A tryptophan on one of the target's helices marks this site, with an arginine beside it and several strands and loops close by. The target was a peptidase C39 domain-containing protein from Enterobacterales, possibly just one domain of it, and the binder was an 86-residue minibinder. All structures and binding effects described here were computed, and none was measured.

Target sequence: MKTHPQYEPWLQGMLIIAKHYRLDFSAEHVRVTINHESQSPRQLVLEEMARQLGLGMRVVAAEAVSLDPWRLPLLAEFTGGQIAVITRMDNEGNVSLQFSGDGGLETTLTLEALGTRLKTLLVLRPLESTPDARGRLH

Starting binder: MSEERRREEEARAREVGERFRERGFEAELKVDEELDQVALILKKGGTEYAVVQLSMEGNYLLLDNRNNELLGMSKEIEPLLEIIEQ

The two are predicted to dock like this:
Amino acid sequence: MKTHPQYEPWLQGMLIIAKHYRLDFSAEHVRVTINHESQSPRQLVLEEMARQLGLGMRVVAAEAVSLDPWRLPLLAEFTGGQIAVITRMDNEGNVSLQFSGDGGLETTLTLEALGTRLKTLLVLRPLESTPDARGRLH
Amino acid sequence: MSEERRREEEARAREVGERFRERGFEAELKVDEELDQVALILKKGGTEYAVVQLSMEGNYLLLDNRNNELLGMSKEIEPLLEIIEQ
């Protein structure tokens, strides 16, 4: 049983993005930190979760008229409270997502269907703690 | 401090774009001040081939067009040029 259910979907989404960038950090360590800091404002908790996974974070209001493929992946909050990672987008406006808790199952939505449901977008990208290049290595 | 860093990142991205153009790619620079993101869209034969993103710390992230898969990450562009030529 998780002690902070409001953050678990976010953590799962961040882990998908961390894995996408081949970052290998422990989810259990992040959960311990959340238990200590859960009284902070939500954005600060999310920023700290991301940081512990090796990710920098920015919040974007989801009124973006169009998503661009070069901005992906992104972490999304839907109006119903669901959390998903938007992983890719084709030239025809079809968007692939992985919802938190779905075990890596991909769902496809049109850009129009996505736009009516989005509430928040997070940009998460590696902070990179190592100065030397490693190509495909962590 | 971040204005100067962003300007430097744009200049680096333009230079990197030239390196890819010398290798036969079309390179389009994307600058997004809201997301603090600079990217290069790489095309070959008019078809989108890959994307180069910058990390928060200024590393280059080479992403494959097909699955948006990370092909490499480096502080220098030369290793990424070698990857994309394979």
């Amino acid at each position: 049983m998780k002690t902070h259910p409001q953050y678990e979907p976010w953590l799962q989404g961040m882990l998908i993005i961390a894995k996408h960038y081949r970052l290998d950090f422990s989810a259990e360590h992040v959960r311990v930190t959340i238990n200590h800091e859960s009284q902070s404002p939500r954005q600060l908790v999310l920023e700290e979760m991301a940081r512990q996974l090796g990710l920098g974070m920015r919040v974007v209001a989801a009124e973006a008229v169009s998503l661009d493929p070069w901005r992906l992946p992104l972490l999304a909050e839907f109006t119903g409270g669901q959390i998903a990672v938007i992983t890719r987008m084709d030239n025809e406006g079809n968007v692939s997502l992985q919802f938190s808790g779905d075990g890596g199952l991909e769902t496809t939505l049109t850009l129009e269907a996505l736009g009516t449901r989005l509430k928040t977008l997070l940009v998460l990208r590696p902070l990179e703690s190592t100065p030397d290049a490693r190509g495909r290595l962590h | 401090m971040s204005e100067e860093r962003r300007r430097e990142e744009e200049a680096r991205a333009r230079e990197v774009g030239e390196r890819f153009r010398e290798r036969g790619f079309e390179a389009e620079l994307k600058v997004d001040e809201e997301l603090d993101q600079v990217a290069l869209i790489l095309k070959k034969g008019g078809t989108e081939y890959a994307v180069v993103q910058l990390s928060m710390e200024g590393n280059y992230l080479l992403l494959d067009n097909r699955n948006n898969e990370l092909l490499g990450m480096s502080k220098e562009i030369e290793p990424l040029l070698e990857i994309i030529e394979q």

Each design was made from the running best, initially the starting binder, and compared with it.

The first edit, p.Asp32Phe, replaced a binder strand residue that lay against target Trp70 and formed a salt bridge with target Arg71. Predicted binding diminished sharply. The complex could not be modelled reliably, perhaps because a bulky, neutral ring cannot pair with arginine.

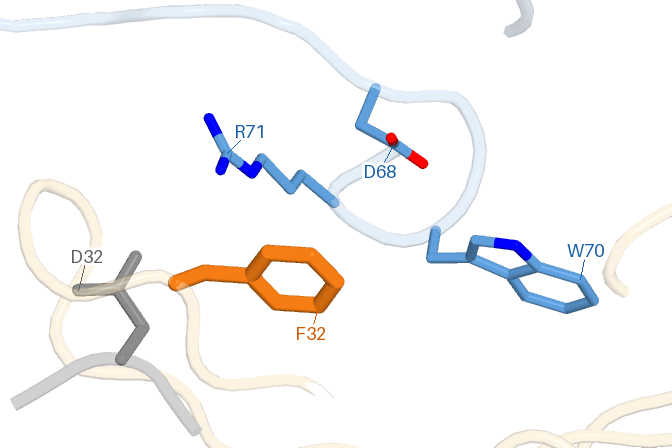
Binder edit p.Asp32Phe near target Asp68, Trp70 and Arg71, with the old side chain gray, the new one orange and target residues blue. These views use one predicted model apiece and draw its polar contacts as dashes; the text follows the consensus of the predictions, so the two can differ.

The edit p.Glu69Lys reversed the charge of a loop residue that grazed target His20 and Arg22. It was predicted to diminish binding. The binder's placement became uncertain, possibly through repulsion from Arg22.

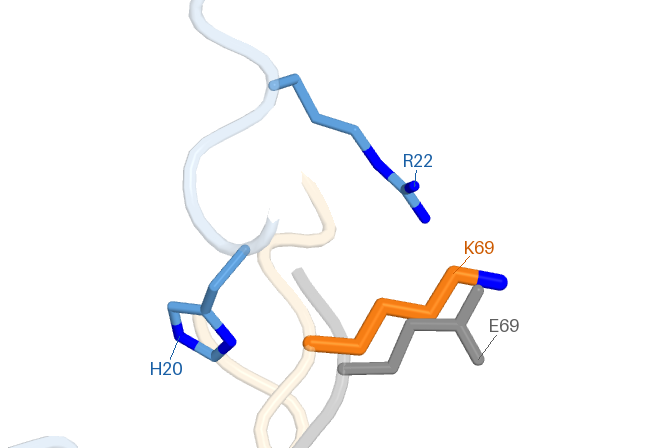
p.Glu69Lys near target His20 and Arg22.

With p.Val51Pro, the third strand gave up a valine that rested on target Trp70. Predicted binding diminished, and no dependable arrangement emerged. Proline lacks a backbone NH and probably disturbed the strand.

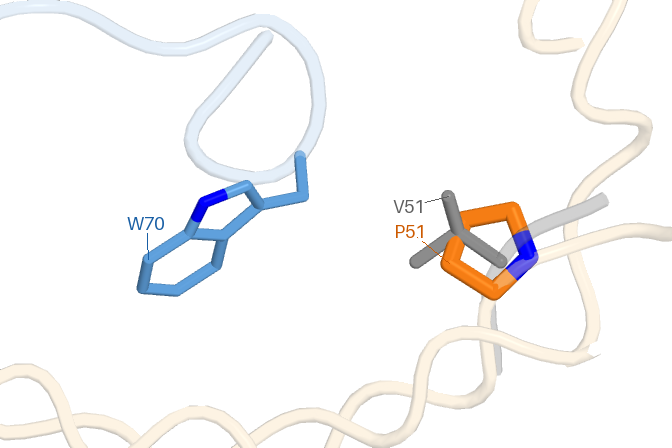
p.Val51Pro near target Trp70.

Next, p.Leu71Phe altered a strand position with no lasting target contact. Predicted binding was essentially unchanged. The ring only brushed target Leu137, apparently too little to matter.

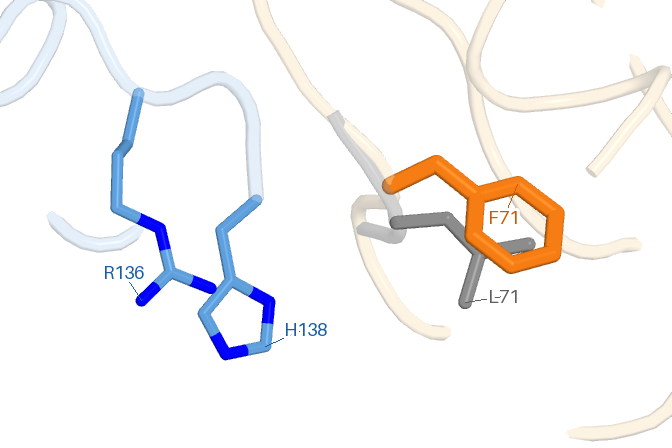
p.Leu71Phe near target Arg136 and His138.

The loop residue replaced in p.Arg66Tyr had lightly touched target Arg88. The design was predicted to bind about as before. Tyrosine found no steady partner, suggesting a peripheral position.

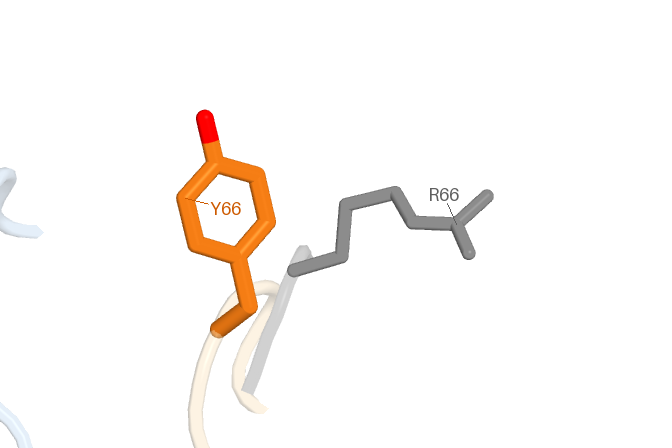
p.Arg66Tyr, with no target residue close enough to draw.

The pair p.Asp32Asn+p.Leu54Met changed the salt-bridge partner of target Arg71 and a strand leucine whose backbone hydrogen-bonded to target Arg125. Together they were predicted to diminish binding, and the docking was unreliable. Losing the negative charge would also explain the phenylalanine result, but the methionine could have contributed.

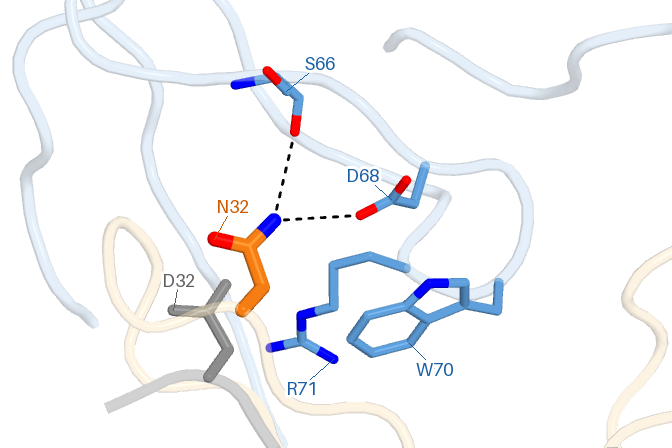
p.Asp32Asn near target Ser66, Asp68, Trp70 and Arg71.

The edit p.Arg66Val revisited the arginine that skimmed target Arg88. Predicted binding held level. Like tyrosine, valine made no lasting contact, so this side chain seemed to matter little.

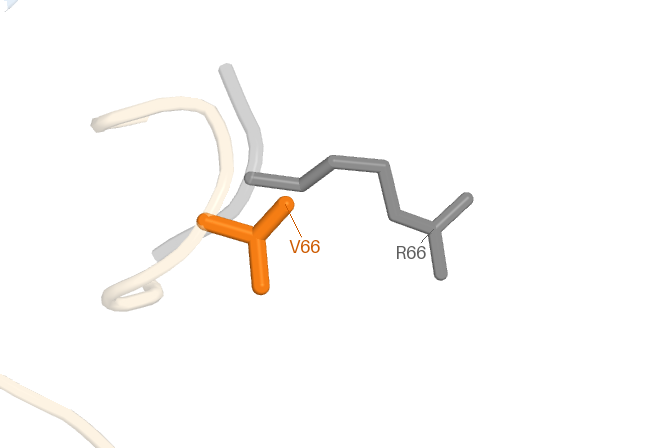
p.Arg66Val, with no target residue within drawing range.

In p.Ala39His, a larger residue replaced a strand alanine that sat against target Trp70. Predicted binding hardly moved. Histidine only grazed the tryptophan, and the binder shifted: its Lys30 and Asp32 stopped packing there while its Asn65 began to. The gains and losses may have cancelled.

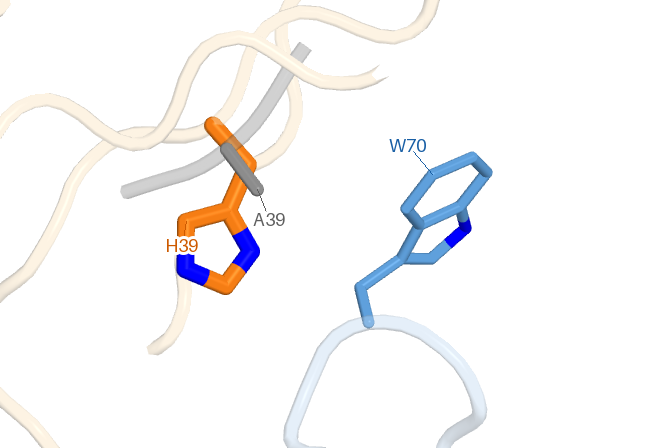
p.Ala39His near target Trp70.

The edit p.Leu35Glu changed a loop leucine nestled against target Val60, Arg71 and Val123. It was predicted to diminish binding greatly. No trustworthy complex formed, probably because burying a charge against two valines is costly, even with an arginine nearby.

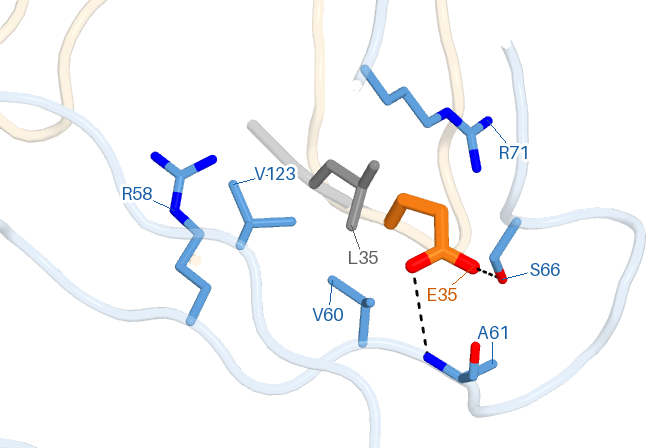
p.Leu35Glu near target Arg58, Val60, Arg71 and Val123.

With p.Asp64Tyr, a ring replaced a fourth-strand aspartate that had no regular target contact. The edit was predicted to boost binding, and this design became the running best. Tyrosine lay against target His20 and Tyr21 and hydrogen-bonded to the latter, so its reach and aromatic face probably helped. The binder also shifted, its Asn59 and Tyr60 gaining contacts with target Glu128 while its Gln53 lost a hydrogen bond to target Tyr21.

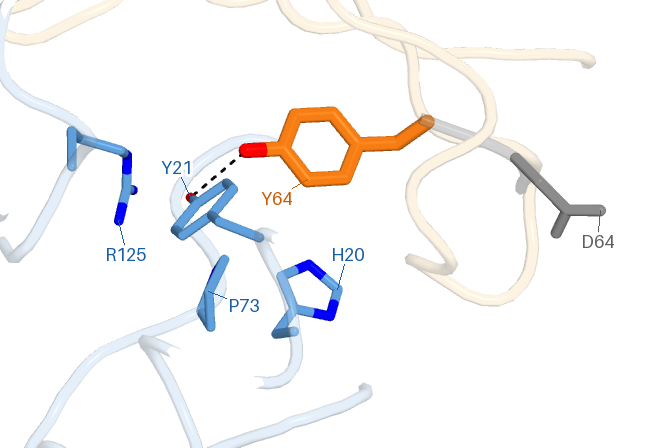
p.Asp64Tyr near target His20, Tyr21, Pro73 and Arg125.

On the same strand, p.Leu62Tyr replaced a leucine that leaned on target Pro126. Predicted binding diminished steeply, and the edit was set aside. Tyrosine kept that contact and reached target Tyr21, but other contacts were reshuffled, including lost hydrogen bonds from binder Asp36 to target Arg58 and binder Gln53 to target Arg125. The ring may have fitted poorly in these surroundings.

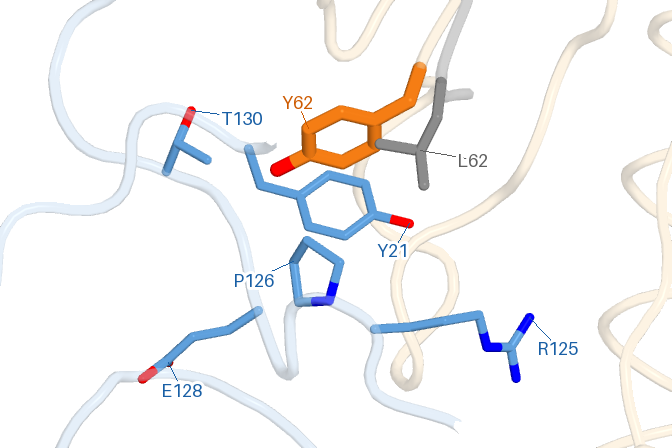
p.Leu62Tyr near target Tyr21, Arg125 and Pro126.

The edit p.Ser74Ala removed a hydroxyl from a strand residue with no steady target contact. A large drop in binding was predicted. Alanine stayed clear of the target too, while binder Gln53 and Asn59 lost hydrogen bonds to it. Local contacts did not explain the result.

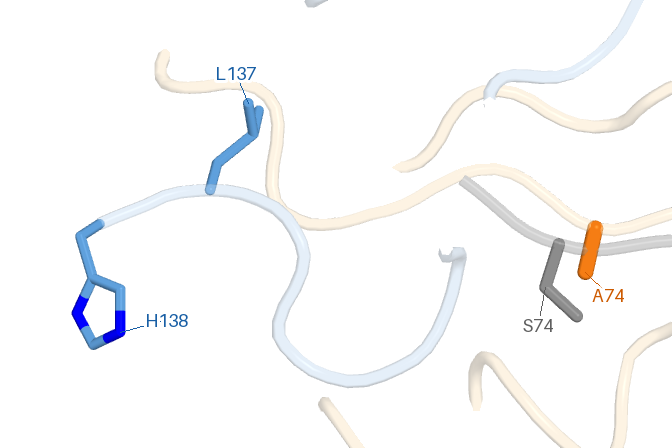
p.Ser74Ala near target Leu137 and His138.

The combination p.Leu54Ile+p.Leu62Tyr changed two leucines, one grazing target Arg125 and the other resting on target Pro126. It was predicted to diminish binding. Isoleucine made no lasting contact, and Tyr62 again met target Tyr21 and Pro126. Binder Tyr64 stopped packing on Tyr21, so the two binder rings may have competed for it.

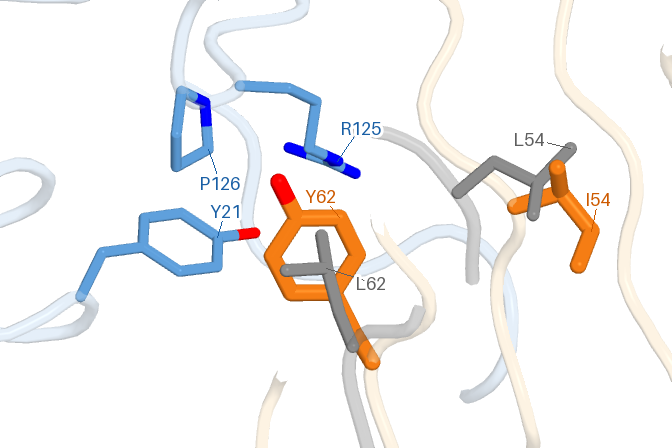
p.Leu54Ile+p.Leu62Tyr near target Tyr21, Arg125 and Pro126.

In p.Glu57Ile+p.Leu62Tyr, the leucine on target Pro126 changed along with a loop glutamate that lay against the like-charged target Glu128. This design was predicted to boost binding greatly and became the running best. Ile57 settled against target Gly56, Met57, Val123 and Arg125, while Tyr62 covered target Tyr21 and Pro126. Binder Tyr60 also gained a hydrogen bond to the backbone of target Thr130. Since p.Leu62Tyr alone had fared poorly, isoleucine probably made the difference by trading charge repulsion for hydrophobic packing, though it was never tried without the tyrosine.

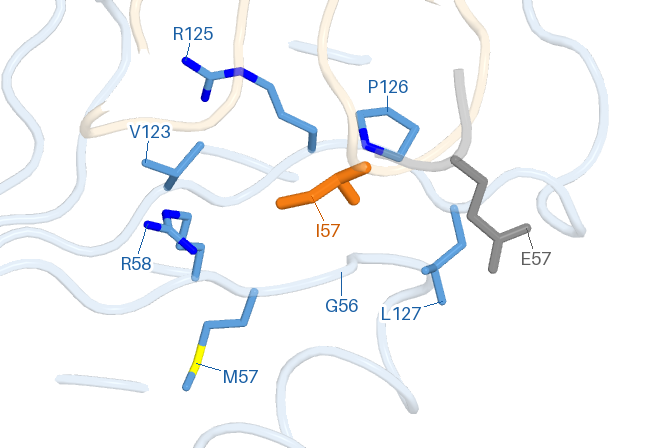
p.Glu57Ile near target Gly56, Met57, Val123 and Arg125.

The edit p.Met73Gly removed a strand side chain that spanned target Tyr21, Pro126 and Ala133. Predicted binding diminished. Glycine merely brushed target Ser129, Thr130 and His138, presumably leaving a gap where methionine had filled a nonpolar space.

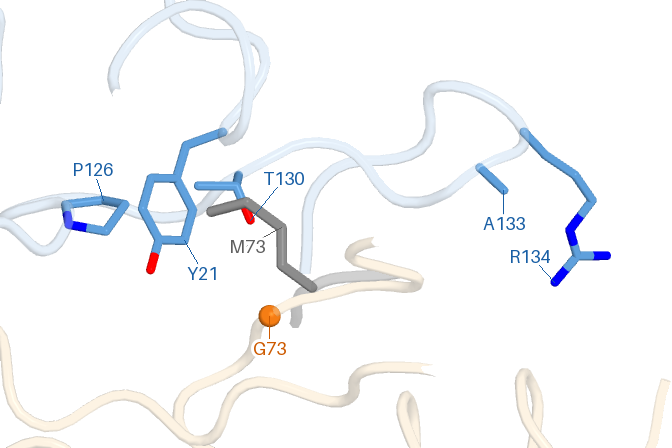
p.Met73Gly near target Tyr21, Pro126 and Ala133.

On the first strand, p.Lys30Glu reversed the charge of a lysine lying on target Trp70. It was predicted to diminish binding severely. Glutamate still touched the tryptophan, and binder Tyr60 lost its bond to target Thr130. An aromatic face may prefer a positive neighbour, but the contacts alone did not explain so large a loss.

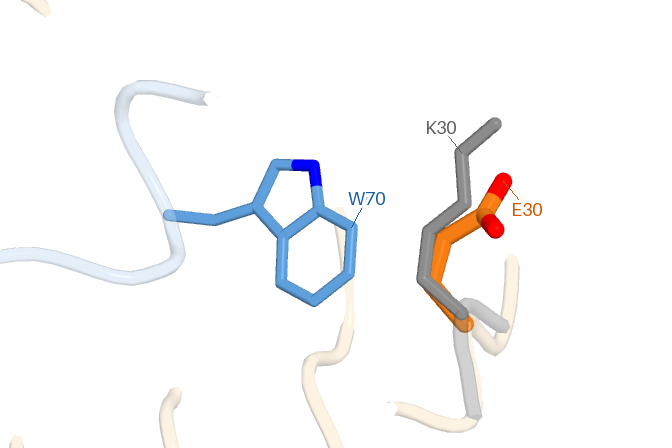
p.Lys30Glu near target Trp70.

With p.Gly58Leu, a side chain was added to a loop glycine that skirted target Pro126, Leu127 and Glu128. The prediction was for greatly diminished binding. The binder had no reliable placement, perhaps because the turn needed glycine's flexibility or had no room for leucine.

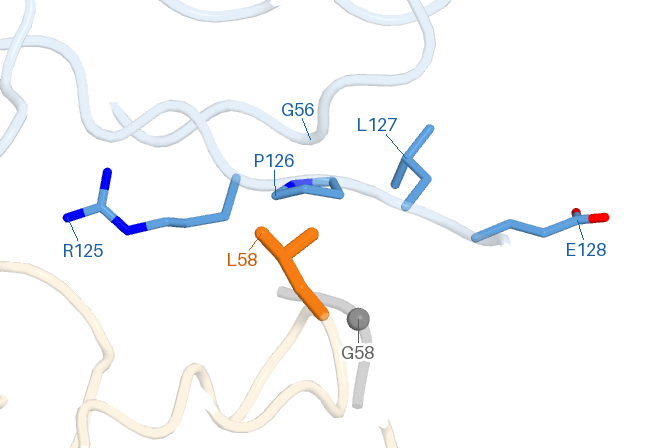
p.Gly58Leu near target Pro126, Leu127 and Glu128.

The edit p.Asp36Gly removed a second-strand side chain that lay against target Arg58 and formed a salt bridge with it. Binding was predicted to get a boost, making this design the running best. Glycine scarcely touched Arg58, but binder Gln37 now met target Val123, and binder Glu34 moved from target Val65 to Ala64. A freer backbone may have let the adjoining loop settle, outweighing the lost salt bridge.

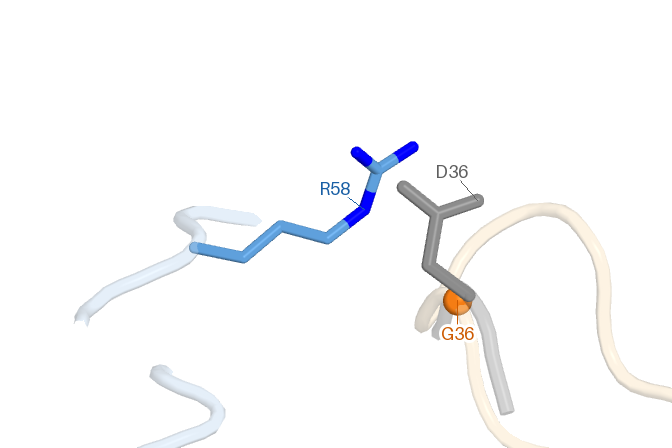
p.Asp36Gly near target Arg58.

The edit p.Glu33Asp shortened a loop residue whose backbone hydrogen-bonded to target Arg58. Predicted binding stayed about the same, so the edit was not kept. Aspartate only grazed the arginine, suggesting that the bond contributed little.

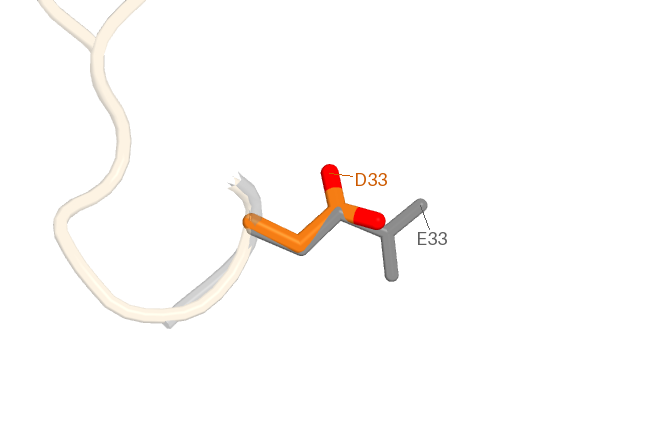
p.Glu33Asp, with no target residue near enough to show.

The best design overall carried p.Asp36Gly+p.Glu57Ile+p.Leu62Tyr+p.Asp64Tyr. It was predicted to bind far better than the starting binder, with a confidently modelled interface.

Final binder: MSEERRREEEARAREVGERFRERGFEAELKVDEELGQVALILKKGGTEYAVVQLSMIGNYLYLYNRNNELLGMSKEIEPLLEIIEQ

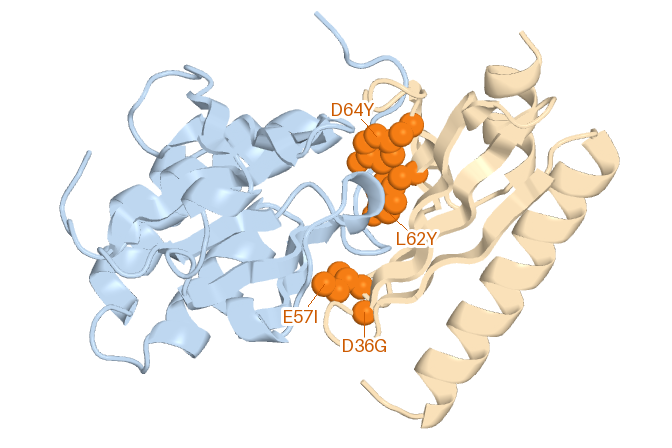
The whole final complex, with the target pale blue, the binder pale orange and side chains that differ from the start as orange spheres.

Around target Trp70 and Arg71, the predictions favored binder Lys30 against the ring and a negative Asp32 paired with the arginine. Binder Ala39 and Ile41 also packed on the tryptophan, and Gln53 hydrogen-bonded to the nearby target backbone. Hydrophobic side chains were favored at binder position 35, against target Val60 and Val123, and at 57, against target Gly56, Met57 and Val123. Across target His20, Tyr21 and Pro126, the predictions favored binder Tyr64 and Met73, with Tyr62 succeeding only alongside Ile57. Glycine suited binder positions 36 and 58, while 33, 39, 66 and 71 tolerated the substitutions tried.

The predictions argued against acidic side chains at binder positions 30, 35 and 57, loss of the charge at 32, lysine at 69, proline at 51, bulk at 58 and trimming Met73 or Ser74. They also showed that an added contact did not guarantee a gain, and that a salt bridge could be worth giving up.